# Antibody Fv variants against ribosomal protein uS8

The starting design was an antibody Fv modelled against small ribosomal subunit protein uS8, with loops from both chains resting on a patch of the target's strands and loops.

Target sequence: MSMQDPIADMLTRIRNGQAANKVAINMPSSKLKVAIANVLAAEGYIESVKVLEGAKPELEITLKYFQGKPVVESIQRVSRPGLRIYKRKDELPKVMGGLGVAVISTSKGVMTDRAARQAGLGGEIICYVA

Starting design: VH: QVQLVQSGAEVKKPGASVKVSCKAFGYTFTKYAIHWVRQAPGQGLEWVGWINAKNGDTRYAQKFQGRVTMTRDTSISTAYMELSRLRSDDTAVYYCARLYPSLAFGIASWGQGTMVTVSS VL: DIQMTQSPSSVSASVGDRVTIACQASQYINELLNWYQQRPGKAPQLLIYAASNLLSGVPSRFSGSGSGTDFTLTINSLQPEDFATYYCQQSYDDIYTFGGGTKLEIK

This is the structural model for those sequences.
């Protein structure tokens, strides 16, 4: 399957799944997708993350709702394969003044902008979530 | 429906301070940041800064560093912007505004504006 | 800070004309570019978010396009109520910046 940006596809599936009020969504698994999903779960944006092992490993994301509304109000791709966006630790953006998160790929793994600042790390800006 | 209601017009002398209030209705105040934007007569929009309504963190445009202080009182869902050492070129309408994550963090709810006139 | 440059600074056009307003960011902002309309004496109103998405209730004669650094707002079949000043604004950085504005005058 030729897909130019598998992460943008992941984020779109999350947006569409929530708009359709789905319990869960599935996609082909990858280490980067799992890392992003784990950050989203730890921050309370999604309910859970599950990797279904097999010949073609599958990532299952259980979506999260509060009072009948999706918890994720916005999830937007920032970096993409043809144009990667890197920021130093002192230039990491605060999404909605810190009420949201930026998901950062650092030398120490994928984490929130807050975690990256605390660790003294910059990195690639993957997406904004609020 | 989201509504932002600002304090009334102010006339100040150079060197004074002004504090504009912005009371929020129709949403959970601590869930969203409040932005302040000003517009001098006949001029464009100028971003002043934001305040995180939950924890009080702020970011100011460089032009206003050292002269602006943004605060909030979560018990009455009200944000404040104070500008000190006023100059005649601080004469402007000052808006508070709430951004919407679902609208690419666009600003779709604006207060009515507060005219601050600085004259000697 | 990300600087936003609008052109032209003003334009005169007739009812029914097609008008295009340009906005250029000093650095890459993906599609995180919003357009506002401000009528005299009123607060700005959001028209378009994320470069190309019309806010609910905005007439379909408005459209937006672009990504990266170069963006346009187009008004097809200009109407008398479109007399206003238009601003672009980036929400890519947590320090927001607006373009200088484009004043649209109807002949």

All structures and shifts in binding described here came from computation, not from experiment. Binder residues carry the prefix H: (heavy chain) or L: (light chain) and are numbered sequentially along each chain. Residues without a prefix belong to the target.

The heavy chain gathered around target Met96, touching it with H:Tyr32, H:Ala33, H:Leu99 and H:Pro101. CDR-H2 covered the same target loop from Lys94 to Leu99, and H:Asp57 formed a salt bridge with Lys94. In the light chain, CDR-L1 reached toward Arg77, Arg80, Leu83 and Ile85, while CDR-L3 hydrogen-bonded to the backbone of Tyr128 and Lys94. Each mutant was built on and compared with the working design, meaning the best design up to that point.

## 1. H:W50E

H:Trp50, in CDR-H2, lay against target Lys94 and Gly97. With glutamate in its place, computed binding went down, and the mutation was dropped. The mutant could not be placed reliably on the target. Although glutamate might have paired with the lysine, its charge apparently did not make up for losing the broad indole surface.

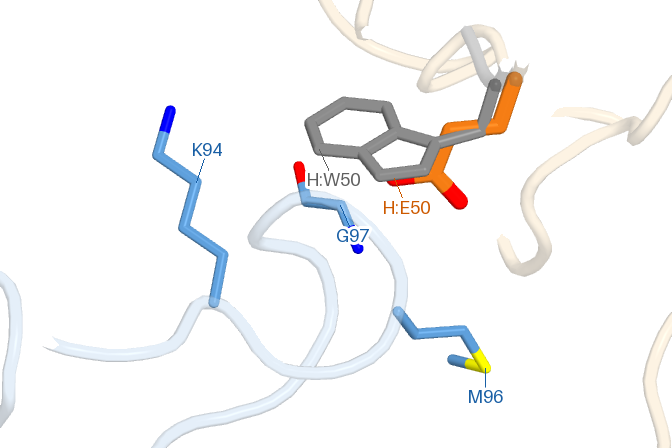
H:W50E beside target Lys94, Met96 and Gly97, with the old side chain in gray, the new one in orange and the target's residues in blue. Dashes in these pictures mark polar contacts in a single prediction; only those that persist from model to model count as bonds in the text.

## 2. H:P101T

Threonine replaced H:Pro101, a CDR-H3 residue that touched target Glu73, Met96 and Ala130 and made a backbone hydrogen bond to Ser74. The modelled interface deteriorated sharply, so proline stayed. No dependable binding geometry emerged. Proline restricts the backbone as well as offering a compact nonpolar surface, and the more flexible, polar threonine probably served neither purpose.

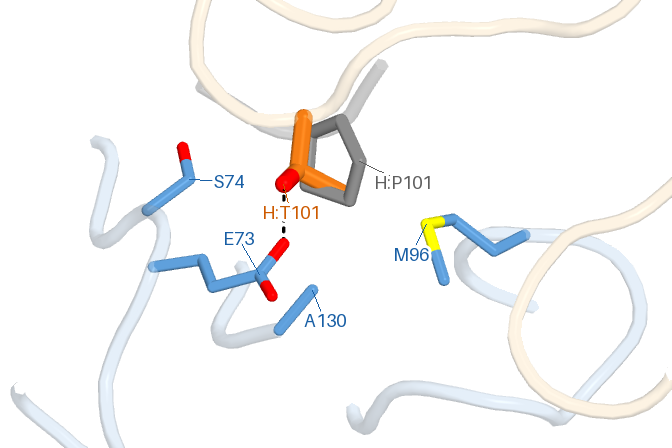
H:P101T with target Glu73, Ser74, Met96 and Ala130.

## 3. H:K31L

In CDR-H1, H:Lys31 only grazed target Glu73, Met96 and Leu99. The leucine mutant was expected to be a much weaker binder and was set aside. Its position on the target was uncertain, and the lysine's faint contacts did not explain so large a loss. A positive charge near Glu73 may have helped at a distance.

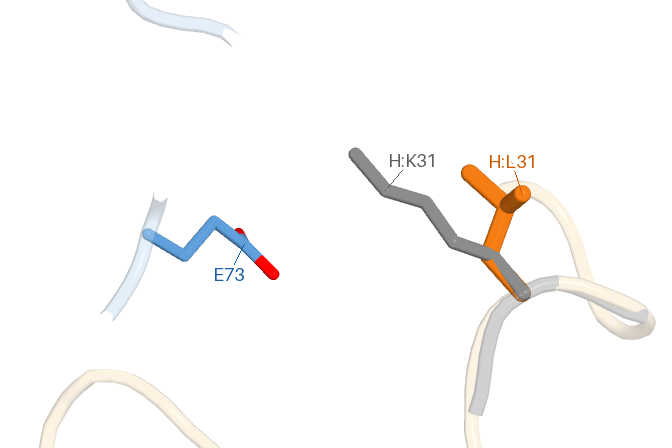
H:K31L overlaid on the working design's pose, near target Glu73.

## 4. L:Y28M

This mutation put methionine at L:Tyr28 of CDR-L1, which hydrogen-bonded to target Arg80 and leaned on Leu83 and Ile85. Computed binding was essentially unchanged, and the working design kept its tyrosine. Methionine retained only the Leu83 contact, and nearby L:Asn30 lost its hydrogen bond to the Arg77 backbone. The lost interactions therefore seemed to contribute little overall.

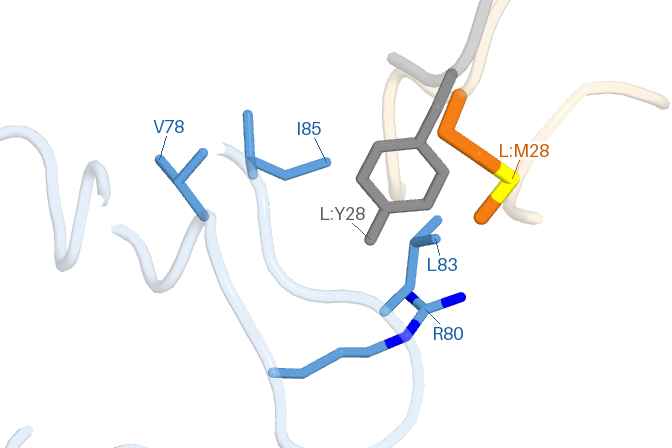
L:Y28M among target Val78, Arg80, Leu83 and Ile85.

## 5. H:P101H

Histidine was tried at H:Pro101, where the proline sat among target Glu73, Met96 and Ala130 with its backbone bonded to Ser74. Computed binding fell steeply, and the mutation was not kept. The prediction gave no trustworthy contacts. As with threonine, the loss of proline's backbone constraint was a likely cause, and the larger imidazole may also have crowded the site.

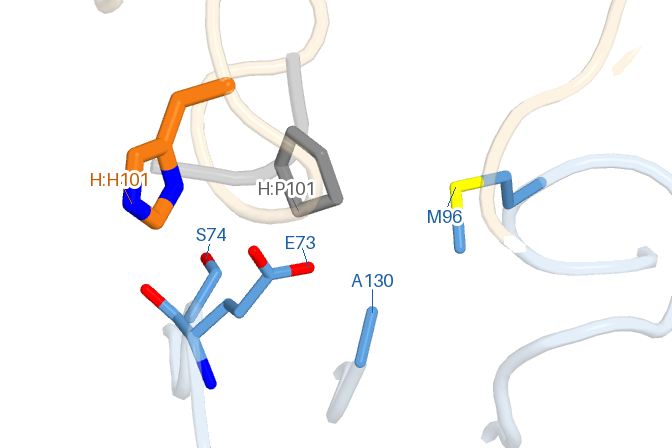
H:P101H overlaid on the working design's pose, with target Glu73, Ser74, Met96 and Ala130.

## 6. H:L99G

H:Leu99 of CDR-H3, which rested against target Met96, was changed to glycine. The result was expected to be a far weaker binder and was discarded. The mutant had no well-defined placement. Removing the side chain probably left a gap beside the methionine, and glycine may also have loosened the base of the loop.

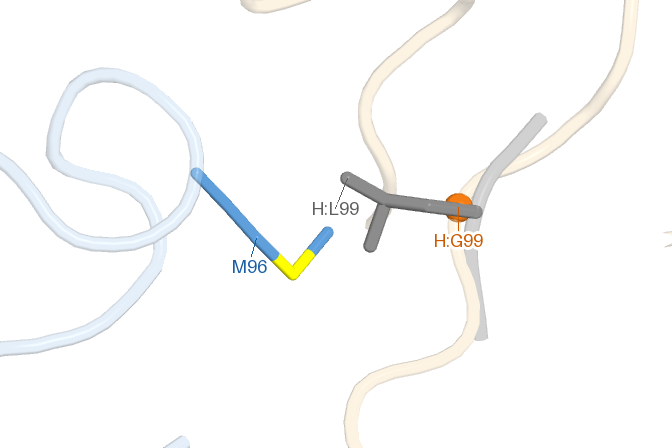
H:L99G next to target Met96.

## 7. H:W50T

Threonine took the place of H:Trp50, the ring covering target Lys94 and Gly97. The modelled interface deteriorated, and tryptophan was retained. The complex was too uncertain to read new contacts from. Since a neutral replacement had now lost ground as the acidic one had, the missing aromatic surface was a likelier explanation than charge.

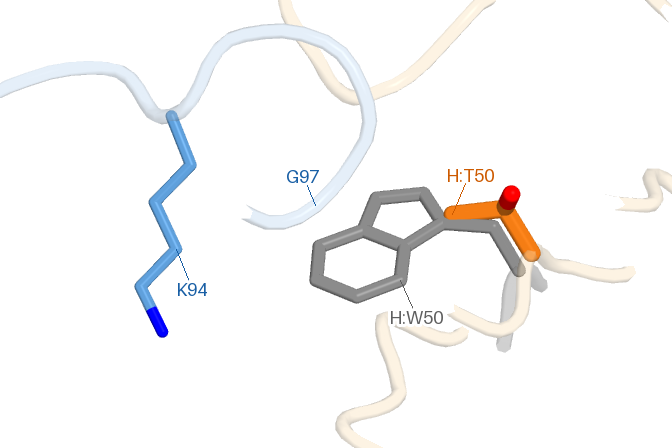
H:W50T with target Lys94 and Gly97.

## 8. H:S102I

H:Ser102 in CDR-H3 made only glancing contact with target Glu73 and Ser74. Exchanging it for isoleucine left computed binding about level, and the mutation was not carried forward. Isoleucine brushed the same residues just as lightly. Elsewhere, H:Phe105 picked up contacts with Met96 and Tyr128, and the packing of L:Asp94 moved from Lys94 to Pro93. The mutated side chain apparently engaged the target too little for the added bulk to matter.

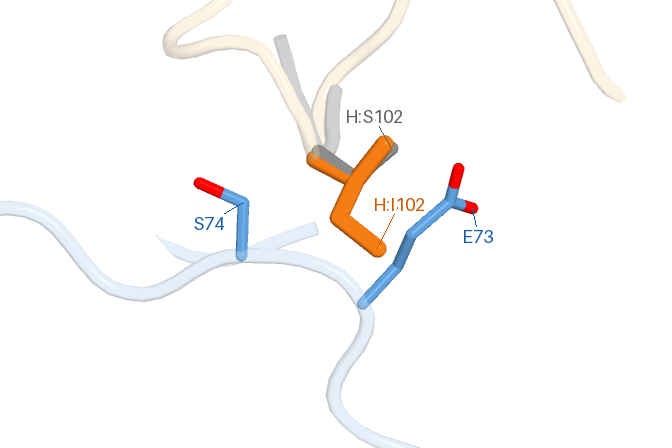
H:S102I near target Glu73 and Ser74.

## 9. L:N30E

L:Asn30 of CDR-L1, hydrogen-bonded to the backbone of target Arg77, became glutamate. This mutant was expected to be a weaker binder, so asparagine remained. No reliable arrangement of the complex was found. The Arg77 bond alone was an unlikely explanation, because L:Y28M had lost it at no evident cost. More plausibly, a longer, charged side chain unable to donate hydrogen bonds fitted poorly against the target's backbone.

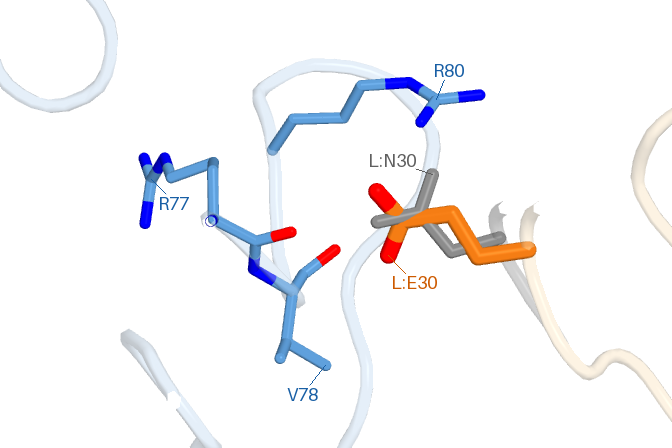
L:N30E with target Arg77, Val78 and Arg80.

## 10. H:L99V

Valine was substituted for H:Leu99, the CDR-H3 residue in contact with target Met96. Computed binding went up, and this mutant became the working design. Valine touched the same methionine, so the contacts alone did not account for the gain. Taken with the glycine result, it suggested that the position needed a nonpolar side chain, and that a shorter, β-branched one fitted more neatly or steadied the loop.

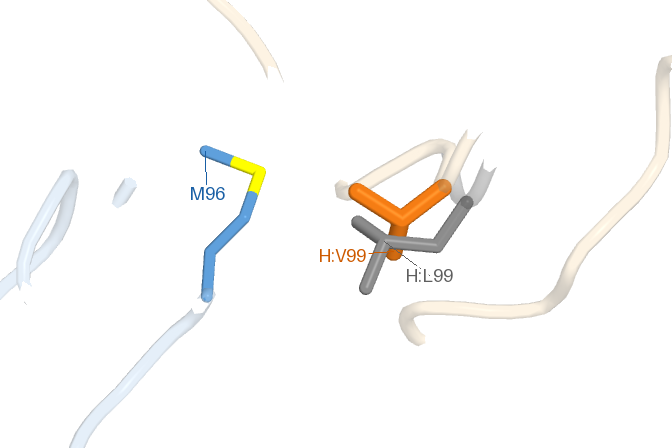
H:L99V next to target Met96.

## 11. L:L32F

L:Leu32 in CDR-L1 lay against target Tyr128 and was changed to phenylalanine. The modelled interface improved, and the mutation joined H:L99V in the working design. Phenylalanine kept the Tyr128 contact and also reached Gln76. Its larger, flat ring probably covered more of the strand surface formed by these residues.

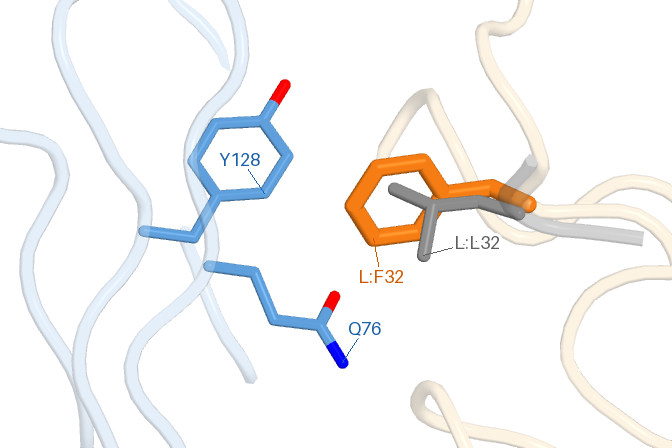
L:L32F with target Gln76 and Tyr128.

## 12. H:F105I

In the working design, H:Phe105 of CDR-H3 nestled against target Val95, Met96 and Ala130. Isoleucine there sent computed binding down sharply, and phenylalanine was kept. The mutant's contacts could not be assigned with confidence. Hydrophobicity alone seemed insufficient, perhaps because a shorter, branched side chain could not span this patch as the ring did.

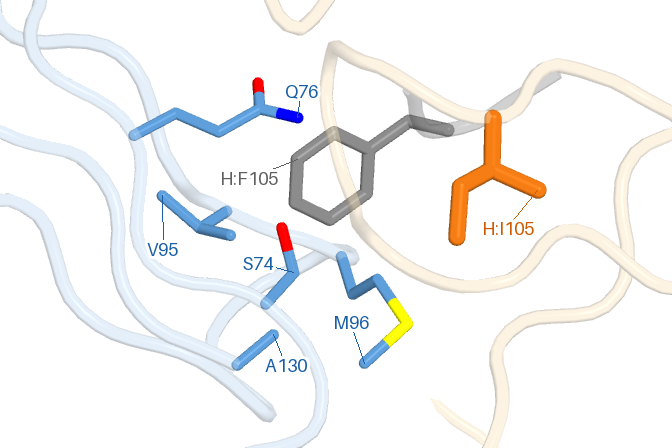
H:F105I overlaid on the working design's pose, with target Ser74, Gln76, Val95, Met96 and Ala130.

## 13. H:N52E

Glutamate replaced H:Asn52 of CDR-H2, which hydrogen-bonded to the backbone of target Gly97 and sat against Gly97 and Leu99. The mutant was expected to be a much weaker binder and went no further. How it would sit on the target was unresolved. An asparagine amide can donate a hydrogen bond to a backbone carbonyl, whereas glutamate cannot, and its extra length and charge probably suited this close approach poorly.

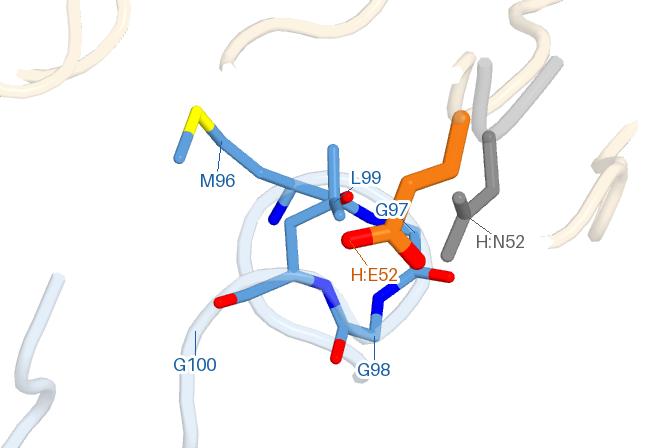
H:N52E overlaid on the working design's pose, along target Met96 to Gly100.

## 14. H:F105T

H:Phe105, the ring against target Val95, Met96 and Ala130, was next changed to threonine. The modelled interface deteriorated badly, leaving the working design as it was. No credible pose was obtained. Threonine is smaller and more polar than isoleucine, and both results pointed to a need for a large aromatic side chain here.

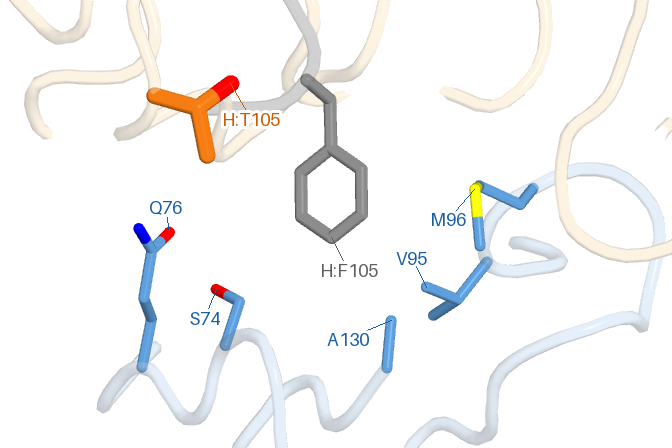
H:F105T overlaid on the working design's pose, with target Ser74, Gln76, Val95, Met96 and Ala130.

## 15. L:Y92L

Leucine was placed at L:Tyr92 of CDR-L3, which touched target Val78 and made a backbone hydrogen bond to Tyr128. Computed binding rose greatly, and the mutation entered the working design. Leucine kept the backbone bond but gave up the Val78 contact.

The new interactions appeared in CDR-L1. L:Gln27 gained a hydrogen bond to target Lys87, and L:Asn30 traded its bond to the Arg77 backbone for bonds to the backbone of Val78 and Leu83, while L:Tyr28 lost contact with Ile85. The benefit was probably indirect, with the smaller side chain leaving room for the neighbouring loop to settle differently.

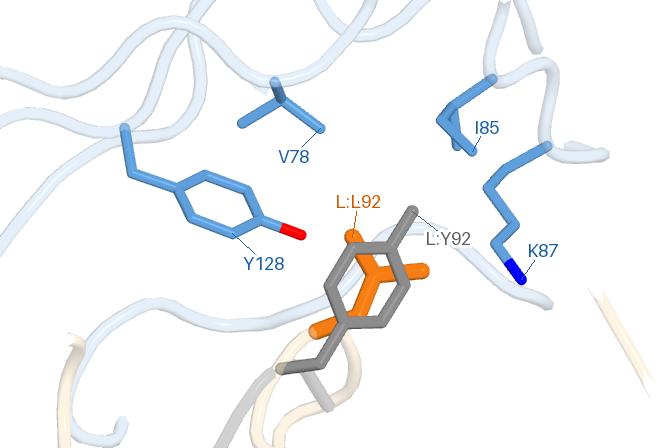
L:Y92L with target Val78, Ile85, Lys87 and Tyr128.

## The final design and the target's preferences

The best design combined H:L99V, L:L32F and L:Y92L. It was expected to be a far stronger binder than the starting design, and its interface was predicted with confidence.

Final design: VH: QVQLVQSGAEVKKPGASVKVSCKAFGYTFTKYAIHWVRQAPGQGLEWVGWINAKNGDTRYAQKFQGRVTMTRDTSISTAYMELSRLRSDDTAVYYCARVYPSLAFGIASWGQGTMVTVSS VL: DIQMTQSPSSVSASVGDRVTIACQASQYINEFLNWYQQRPGKAPQLLIYAASNLLSGVPSRFSGSGSGTDFTLTINSLQPEDFATYYCQQSLDDIYTFGGGTKLEIK

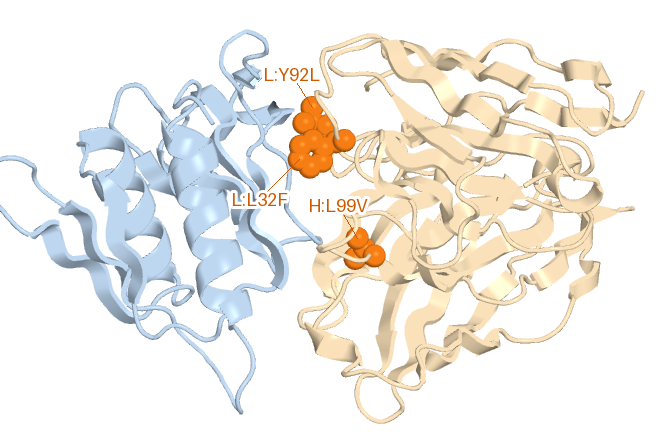
The whole final complex, with the target in pale blue, the binder in pale orange and the side chains that differ from the start as orange spheres.

The predictions favored a close nonpolar fit around target Met96 and its neighbours. Alongside H:Tyr32 and H:Ala33, this meant a compact valine at H:99, a rigid proline at H:101 and an aromatic ring at H:105. Along the same target loop, they favored the broad ring of H:Trp50 and the short, neutral amide of H:Asn52, with H:Asp57 remaining paired to Lys94. Lysine was also preferred to leucine at H:31, despite its slight contacts.

In the light chain, the predictions favored phenylalanine at L:32, which in the final model covered target Gln76, Val78 and Tyr128, together with leucine at L:92 and asparagine at L:30 for bonding to the target's backbone. L:Gln27 bonded to Lys87, and L:Glu31 formed a salt bridge with Arg80. Positions L:28 and H:102 each tolerated the one replacement tried.

The changes to avoid, by these predictions, were replacing H:Pro101, shrinking the aromatics at H:50 or H:105, stripping H:99 to glycine, and putting glutamate at H:52 or L:30, where a neutral amide met the target's backbone.